# Designing a minibinder against a PAS domain-containing protein

A site that mixes hydrophobic side chains with acidic and basic ones poses two problems at once: a binder must cover the nonpolar surface and put compatible groups beside the charges. Here that site is formed by helices and loops of a PAS domain-containing protein from Verrucomicrobiota, and the binder has 67 residues.

Target sequence: MVPDDLQNKAVQYVSGDMSAPERENFEVLLAWNTELRADVGRLSDAVGALALAEVPAGVTPSAGLKARILNSVAALAGQAGAEALVKTDAEGRIEWVNDAFTAMCGYSLDELKGRRPGAVLQGAETDSAAVGRIRDSMLAGRACRETLINYHKDGSAYRVDVRIDPILDEDGRRLCFVARERKLEMV

Starting binder: SEEELYKYLHRIYIYFVEFLRERGVLITHEVKKVILRDIREEVKREGIEAEEQMDKLERRFVNGSNN

Co-folded model of the target and the binder:
Amino acid sequence: MVPDDLQNKAVQYVSGDMSAPERENFEVLLAWNTELRADVGRLSDAVGALALAEVPAGVTPSAGLKARILNSVAALAGQAGAEALVKTDAEGRIEWVNDAFTAMCGYSLDELKGRRPGAVLQGAETDSAAVGRIRDSMLAGRACRETLINYHKDGSAYRVDVRIDPILDEDGRRLCFVARERKLEMV
Amino acid sequence: SEEELYKYLHRIYIYFVEFLRERGVLITHEVKKVILRDIREEVKREGIEAEEQMDKLERRFVNGSNN
Repeated sequence: MVPDDLQNKAVQYVSGDMSAPERENFEVLLAWNTELRADVGRLSDAVGALALAEVPAGVTPSAGLKARILNSVAALAGQAGAEALVKTDAEGRIEWVNDAFTAMCGYSLDELKGRRPGAVLQGAETDSAAVGRIRDSMLAGRACRETLINYHKDGSAYRVDVRIDPILDEDGRRLCFVARERKLEMV
Repeated sequence: SEEELYKYLHRIYIYFVEFLRERGVLITHEVKKVILRDIREEVKREGIEAEEQMDKLERRFVNGSNN
């Protein structure tokens, strides 16, 4: 069941009443939650159906157009898969990650779920001042962006650019966090 | 007519939204943008003047609230 606060956001998303950052964060929630995707789909279909109730059926696009659209979507999925994504609860405990994240860190979702990312990924060379700034921002319900050293499951270190955004309800209370992570080249 | 062309292109767009949804594709803003882009390119290849109609569809489904 989708909470009322997420339902309100689904309406805003379908209506186009979101800023670009808000839309991007909501799309992480859509990647995570199949019920939310279904609700957005139903809302989107209702809007489209009301607008096109009298449009004649029987339109069949060319096979060439179908193939091009399938290729375009596949290419887009390849680009979207480059960014590692995390969805947490309001306290920062992992609820979901995408495949790019598991490939980056070497841990499966089962190994990560319920844990804070820092408890699993940080280590001896991780900058404690950056960790402190992340903690303070998350406690305050504020967005933050930091560069950290994380450790793959195999023990190898890598640098990551982490952007963390809160998802807030109408009253400004935290519902959850989403994080976007990009592996940086070690220079 | 321009109205008939718009309705036809709108139906093509809806067709592809449903076609992709049935295949498990999440219909994000980026997916909507590529659907409309590829439709726009197809009508250009066919020599059909549809930029106004395609701009109207993009405003409605990608770029903001249409109420």

All structures and effects described here are predictions from models, untested by experiment. Each mutant is built on the best design so far, called the reference, and compared with it. Headings name changes to the binder.

## Arginine 37 to glutamate

Arg37, in the binder's second helix, hydrogen bonds to target Ser72. Reversing its charge leaves predicted affinity about the same, so the starting design remains the reference. Glu37 makes no lasting contact, which suggests that the hydrogen bond contributes little.

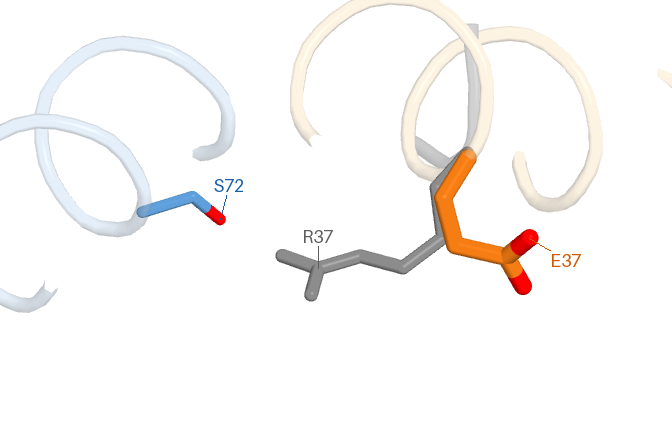
Arginine 37 to glutamate beside target Ser72, with the old side chain gray, the new one orange and the target blue. Dashes in these pictures mark polar contacts in a single prediction; the description keeps to bonds found in a majority of the models.

## Lysine 7 to tryptophan, arginine 11 to valine, histidine 29 to alanine

In the binder's first helix, Lys7 grazes target Val55, and Arg11 rests on target Val55 and Val59. Binder His29 lies against target Arg23 and makes a backbone hydrogen bond to target Glu27.

This mutant is predicted to bind more weakly and is set aside. It cannot be placed reliably on the target, so its contacts are unknown, and any of the three changes could be responsible.

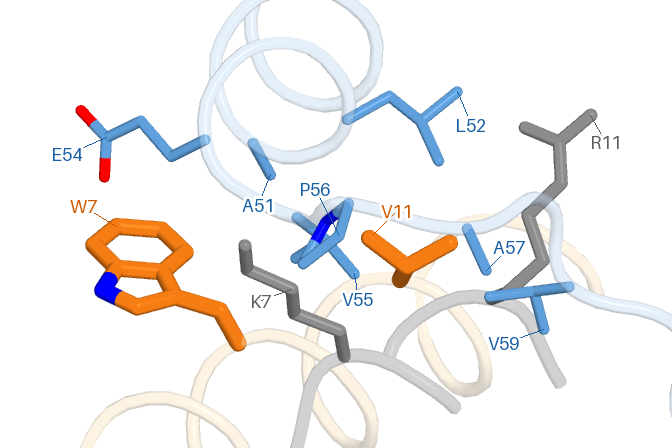
Arginine 11 to valine and lysine 7 to tryptophan, near target Glu54, Val55 and Val59.

## Phenylalanine 16 to histidine

Binder Phe16 sits among target Pro61, Leu65, Lys66 and Ile69. With histidine there, predicted affinity holds steady and the reference stays. His16 touches the same four residues, so a smaller, more polar ring apparently serves about as well.

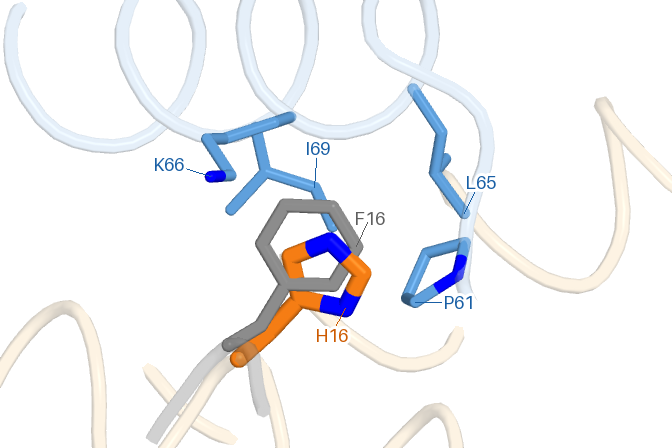
Phenylalanine 16 to histidine among target Pro61, Leu65, Lys66 and Ile69.

## Glutamate 18 to arginine

Glu18, in the binder's first helix, holds a negative charge close to another on target Asp45. Arginine is predicted to boost binding, and this mutant becomes the reference.

Arg18 only brushes target Asp45 and Leu52, while binder Lys7 gains a salt bridge to target Glu54. The likely benefit is that repulsion gives way to attraction, which does not require tight packing.

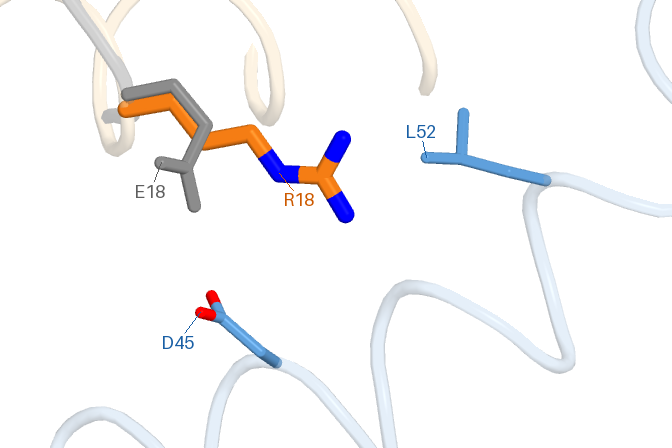
Glutamate 18 to arginine beside target Asp45 and Leu52.

## Arginine 21 to tyrosine, isoleucine 27 to valine, arginine 37 to tyrosine

Binder Arg21 covers target Gly41 and forms a salt bridge with target Asp45. Ile27, in a binder loop, just reaches target Tyr13, and binder Arg37 bonds to target Ser72. Predicted affinity falls sharply, and the changes are dropped.

Tyr21 meets target Val40 and Gly41 but loses the salt bridge, Val27 makes a backbone hydrogen bond to target Tyr13, and Tyr37 has no stable partner. Binder His10, Leu20 and Val25 also lose packing contacts. The missing salt bridge is a plausible cause, though it is not tested alone.

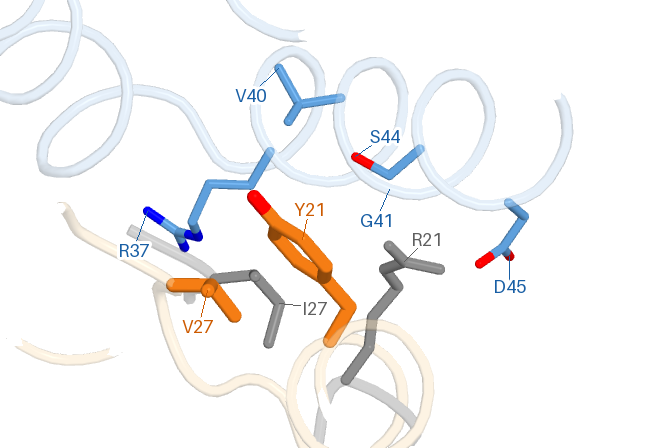
Arginine 21 to tyrosine and isoleucine 27 to valine, with target Val40, Gly41 and Asp45.

## Asparagine 63 to aspartate

Asn63, in the binder's third helix, has no regular contact with the target. Predicted binding is essentially unchanged, and the reference stands. Asp63 finds no partner either, which probably explains the indifference.

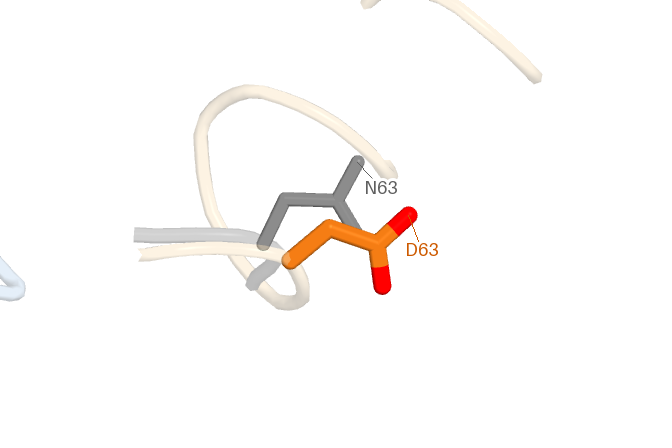
Asparagine 63 to aspartate, with no target residue close enough to draw.

## Tyrosine 13 to phenylalanine

Binder Tyr13 belongs to the first helix but does not steadily touch the target. Removing its hydroxyl makes little difference to predicted affinity, so tyrosine stays. Phe13 also lies outside the interface, and a new hydrogen bond from binder His29 to target Arg23 brings no evident gain.

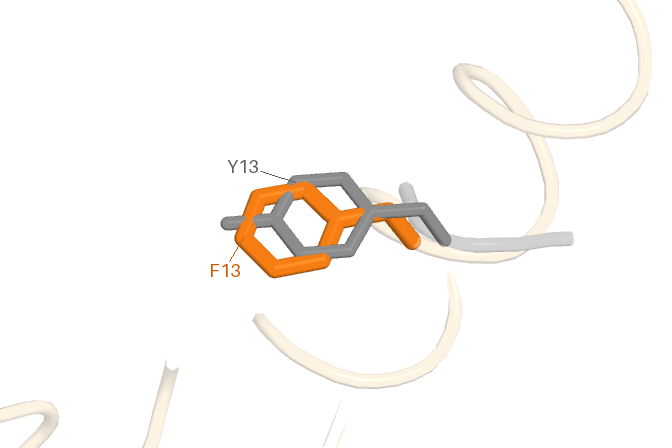
Tyrosine 13 to phenylalanine, with no target residue in drawing range.

## Leucine 20 to phenylalanine

Binder Leu20 leans on target Ile69 and Val73. The mutant is predicted to bind about as tightly and is not adopted. Phe20 additionally reaches target Leu70, but among other shifts, binder Val25 loses target Val73. The larger ring may simply redistribute the packing.

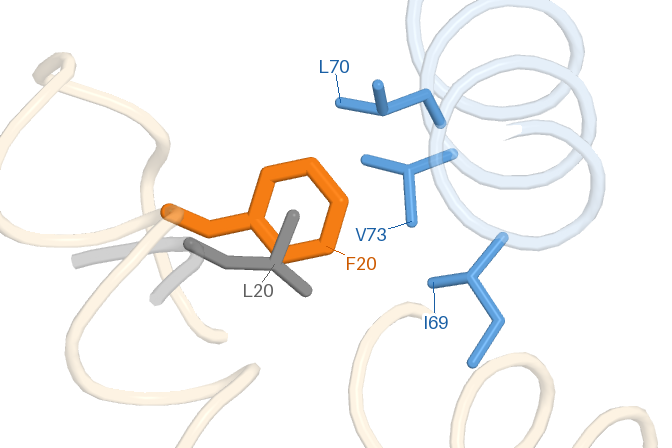
Leucine 20 to phenylalanine against target Ile69, Leu70 and Val73.

## Arginine 11 to glutamine, arginine 21 to phenylalanine, arginine 37 to tyrosine

Binder Arg11 lies along target Leu52, Val55 and Val59 and hydrogen bonds to the backbone of target Pro56. Binder Arg21 engages target Gly41 and Asp45, and binder Arg37 bonds to target Ser72.

Together the changes are predicted to destabilize the complex severely, and none is kept. No dependable binding arrangement emerges. Since position 37 tolerates glutamate, suspicion leans toward positions 11 and 21, although Tyr37 could carry its own cost.

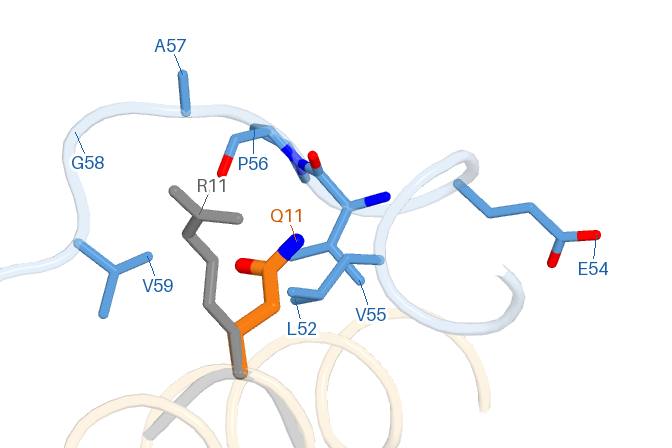
Arginine 11 to glutamine, overlaid on the reference's pose near target Leu52, Val55, Pro56 and Val59.

## Isoleucine 12 to leucine

Binder Ile12 touches Val59 and Pro61 in a target loop. Predicted affinity hardly moves, leaving the reference in place. Leu12 keeps both contacts, so either branching pattern seems to fit, even though binder Lys7 loses its salt bridge and binder Tyr8 leaves target Val59.

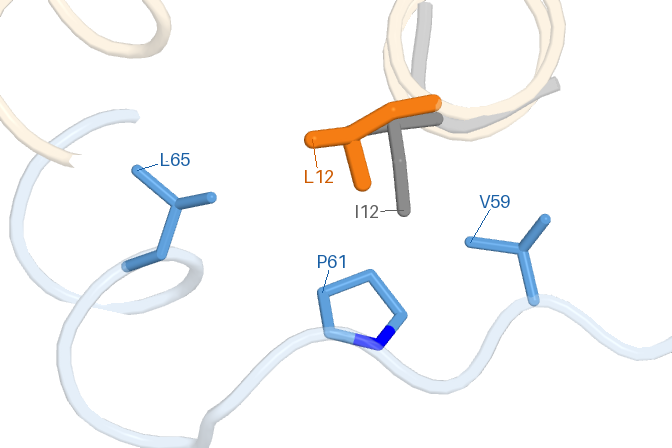
Isoleucine 12 to leucine near target Val59, Pro61 and Leu65.

## Isoleucine 12 to leucine, tyrosine 15 to glutamine, phenylalanine 19 to tryptophan

These positions run along the binder's first helix. Ile12 touches target Val59 and Pro61, Tyr15 rests on target Pro61 and Lys66 and hydrogen bonds to the latter, and Phe19 covers target Leu70.

The combination is predicted to be roughly neutral and is not carried forward. Leu12 retains target Pro61, Gln15 only skims the target loop, and Trp19 lies on target Lys66. Either Tyr15 is dispensable or the other changes compensate for it.

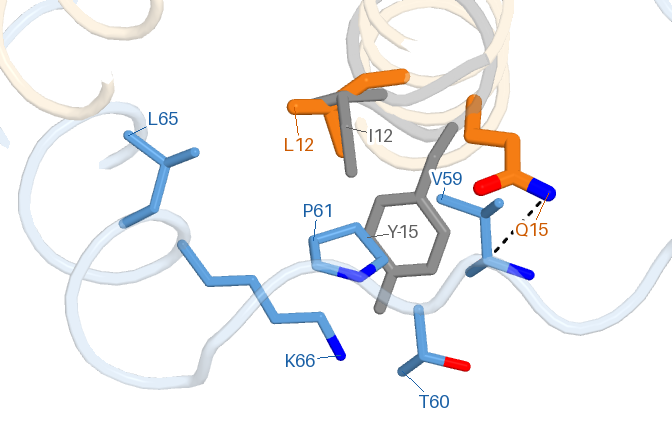
Isoleucine 12 to leucine and tyrosine 15 to glutamine, near target Val59, Pro61 and Lys66.

## Lysine 7, tyrosine 15 and asparagine 66 to serine

Binder Lys7 pairs with target Glu54 and touches target Val55, while binder Tyr15 engages target Pro61 and Lys66. Near the binder's end, Asn66 makes a backbone hydrogen bond to target Arg23.

The serines are predicted to diminish binding and are discarded. Ser7 and Ser15 scarcely reach the target, and Ser66 has no lasting contact. Several small losses may be adding up.

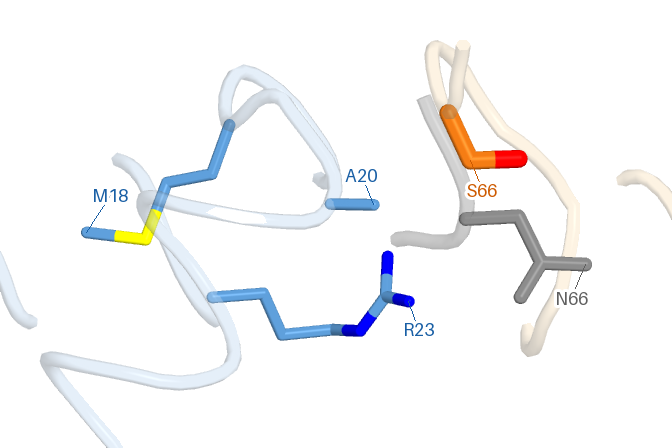
Asparagine 66 to serine near target Met18, Ala20 and Arg23.

## Asparagine 67 to glycine

The binder's last residue lightly touches target Met18, Ser19, Ala20 and Arg23. Removing its side chain leaves predicted affinity level, and the reference is retained. Gly67 makes no steady contact, suggesting that those glancing interactions are worth little.

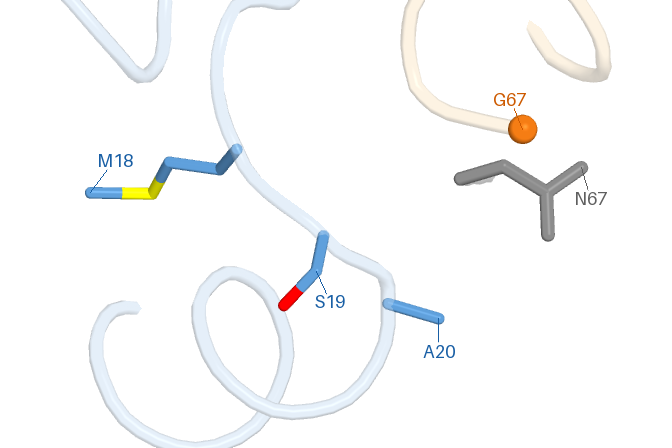
Asparagine 67 to glycine near target Met18, Ser19 and Ala20.

## Histidine 10 to serine, lysine 44 to arginine, asparagine 63 to aspartate

Binder His10 sits against target Ala51, whereas binder Lys44 and Asn63 have no regular target partners. Predicted affinity rises, and all three changes enter the reference.

None of the new residues steadily touches the target, and binder Lys7 loses its salt bridge, so the contacts do not explain the gain. Asp63 is neutral alone, which points to the other changes or to the combination.

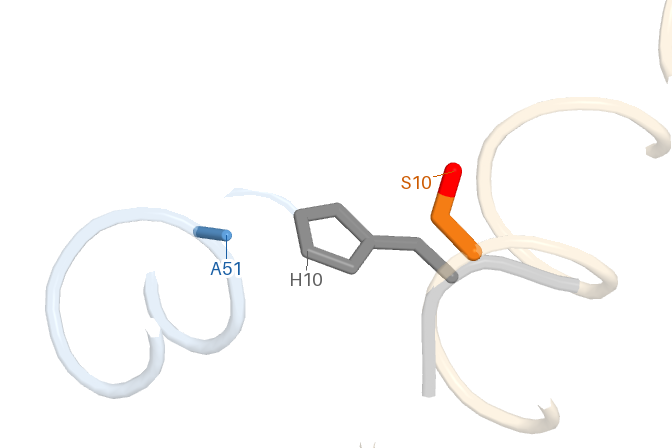
Histidine 10 to serine beside target Ala51.

## Isoleucine 27 to threonine, glutamate 30 to isoleucine, isoleucine 39 to arginine

Binder Ile27 makes a backbone hydrogen bond to target Tyr13. In the binder's second helix, Glu30 rests on target Leu76, and Ile39 grazes target Leu65 and Ile69.

The mutant is predicted to bind far more weakly and is abandoned. Its position on the target is uncertain. A charge at position 39 may be costly so near hydrophobic residues, but the three effects cannot be separated.

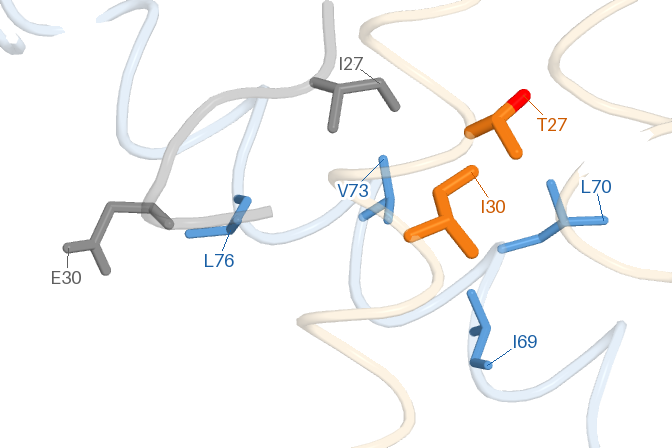
Glutamate 30 to isoleucine and isoleucine 27 to threonine, overlaid on the reference's pose with target Ile69, Leu70, Val73 and Leu76.

## Arginine 11 to lysine, phenylalanine 16 to leucine, arginine 21 to lysine

Binder Arg11 now touches target Leu52, Pro56 and Val59. Binder Phe16 contacts target Pro61, Leu65, Lys66 and Ile69, and binder Arg21 engages target Gly41 and Asp45. Predicted affinity falls, so the reference stands.

Lys11 still lies along the same stretch of target. Lys21 keeps the salt bridge but loses target Gly41, and both Leu16 and binder Tyr15 lose target Lys66. Conserving charge and hydrophobicity appears insufficient, perhaps because shape matters at one or more of these positions.

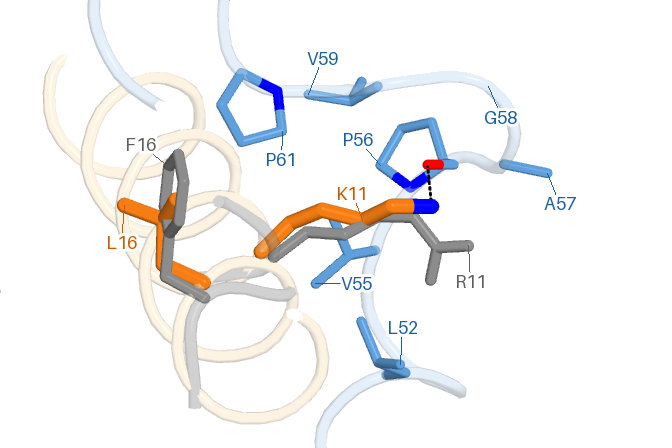
Arginine 11 to lysine and phenylalanine 16 to leucine, with target Leu52, Pro56, Val59 and Pro61.

## Tyrosine 8 to phenylalanine

Tyr8, early in the binder's first helix, lies against target Val59. Removing its hydroxyl is predicted to destabilize the complex, and tyrosine is kept. Phe8 touches the same valine, so the hydroxyl seems to matter in a way the contacts do not reveal.

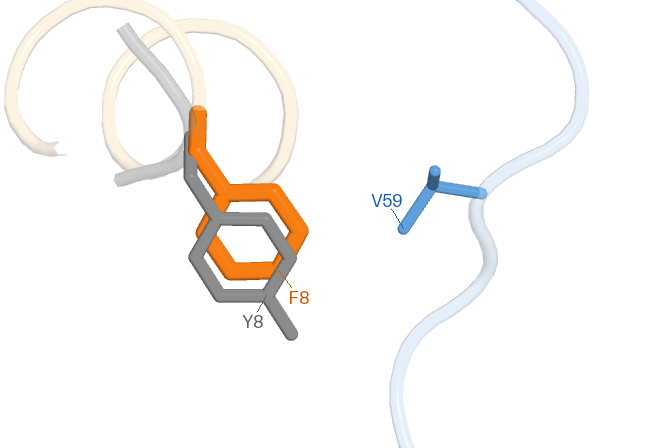
Tyrosine 8 to phenylalanine beside target Val59.

## Glutamate 2 to aspartate, phenylalanine 19 to leucine, methionine 54 to leucine

Binder Phe19 covers target Leu70, while binder Glu2 and Met54 make no lasting target contact. This mutant is predicted to bind more tightly and becomes the reference.

Leu19 settles on target Lys66, and Asp2 and Leu54 stay outside the interface. Elsewhere, binder Tyr15 loses target Lys66, binder Leu20 loses target Ile69, and binder Arg23 approaches the like charge of target Lys66. These shifts offer no clear explanation, and no single change can take the credit.

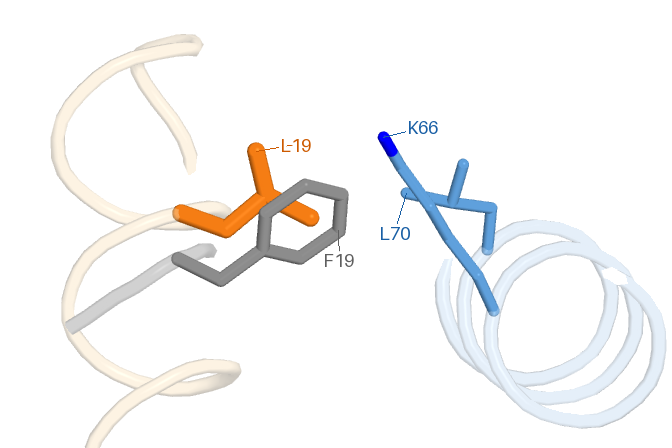
Phenylalanine 19 to leucine beside target Lys66 and Leu70.

## What this target asks of a binder

That last mutant is the best design overall and is predicted to bind far more tightly than the start. It carries Asp2, Ser10, Arg18, Leu19, Arg44, Leu54 and Asp63.

Final binder: SDEELYKYLSRIYIYFVRLLRERGVLITHEVKKVILRDIREEVRREGIEAEEQLDKLERRFVDGSNN

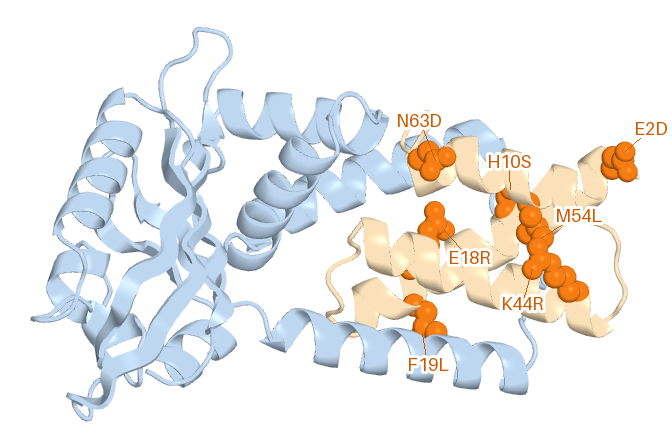
The final complex, with the target pale blue, the binder pale orange and side chains that differ from the start as orange spheres.

The predictions favor positive charge facing target Asp45. Binder Arg18 and Arg21 both form salt bridges with it in the final model, and glutamate 18 to arginine is the only gain traced to a single change.

They also favor covering the target's loop and the helix after it. Binder Arg11 pairs with target Glu54 and lies across target Pro56 and Val59. Binder Ile12, Tyr15, Phe16, Leu19, Leu20 and Ile35 supply nonpolar surface from target Pro61 to Val73, with room for leucine at 12, histidine at 16 or phenylalanine at 20. Binder Leu26 on target Leu30, binder Asp38 bonded to target Ser72, and binder Glu42 paired with target Arg68 extend the interface, though no mutant probes them.

The predictions argue against glutamate at binder position 18 and phenylalanine at 8. Less certainly, because the changes come in groups, they discourage replacing Arg11 or Arg21, trimming several contacting side chains to serine, and altering the polarity of positions 27, 30 and 39 together.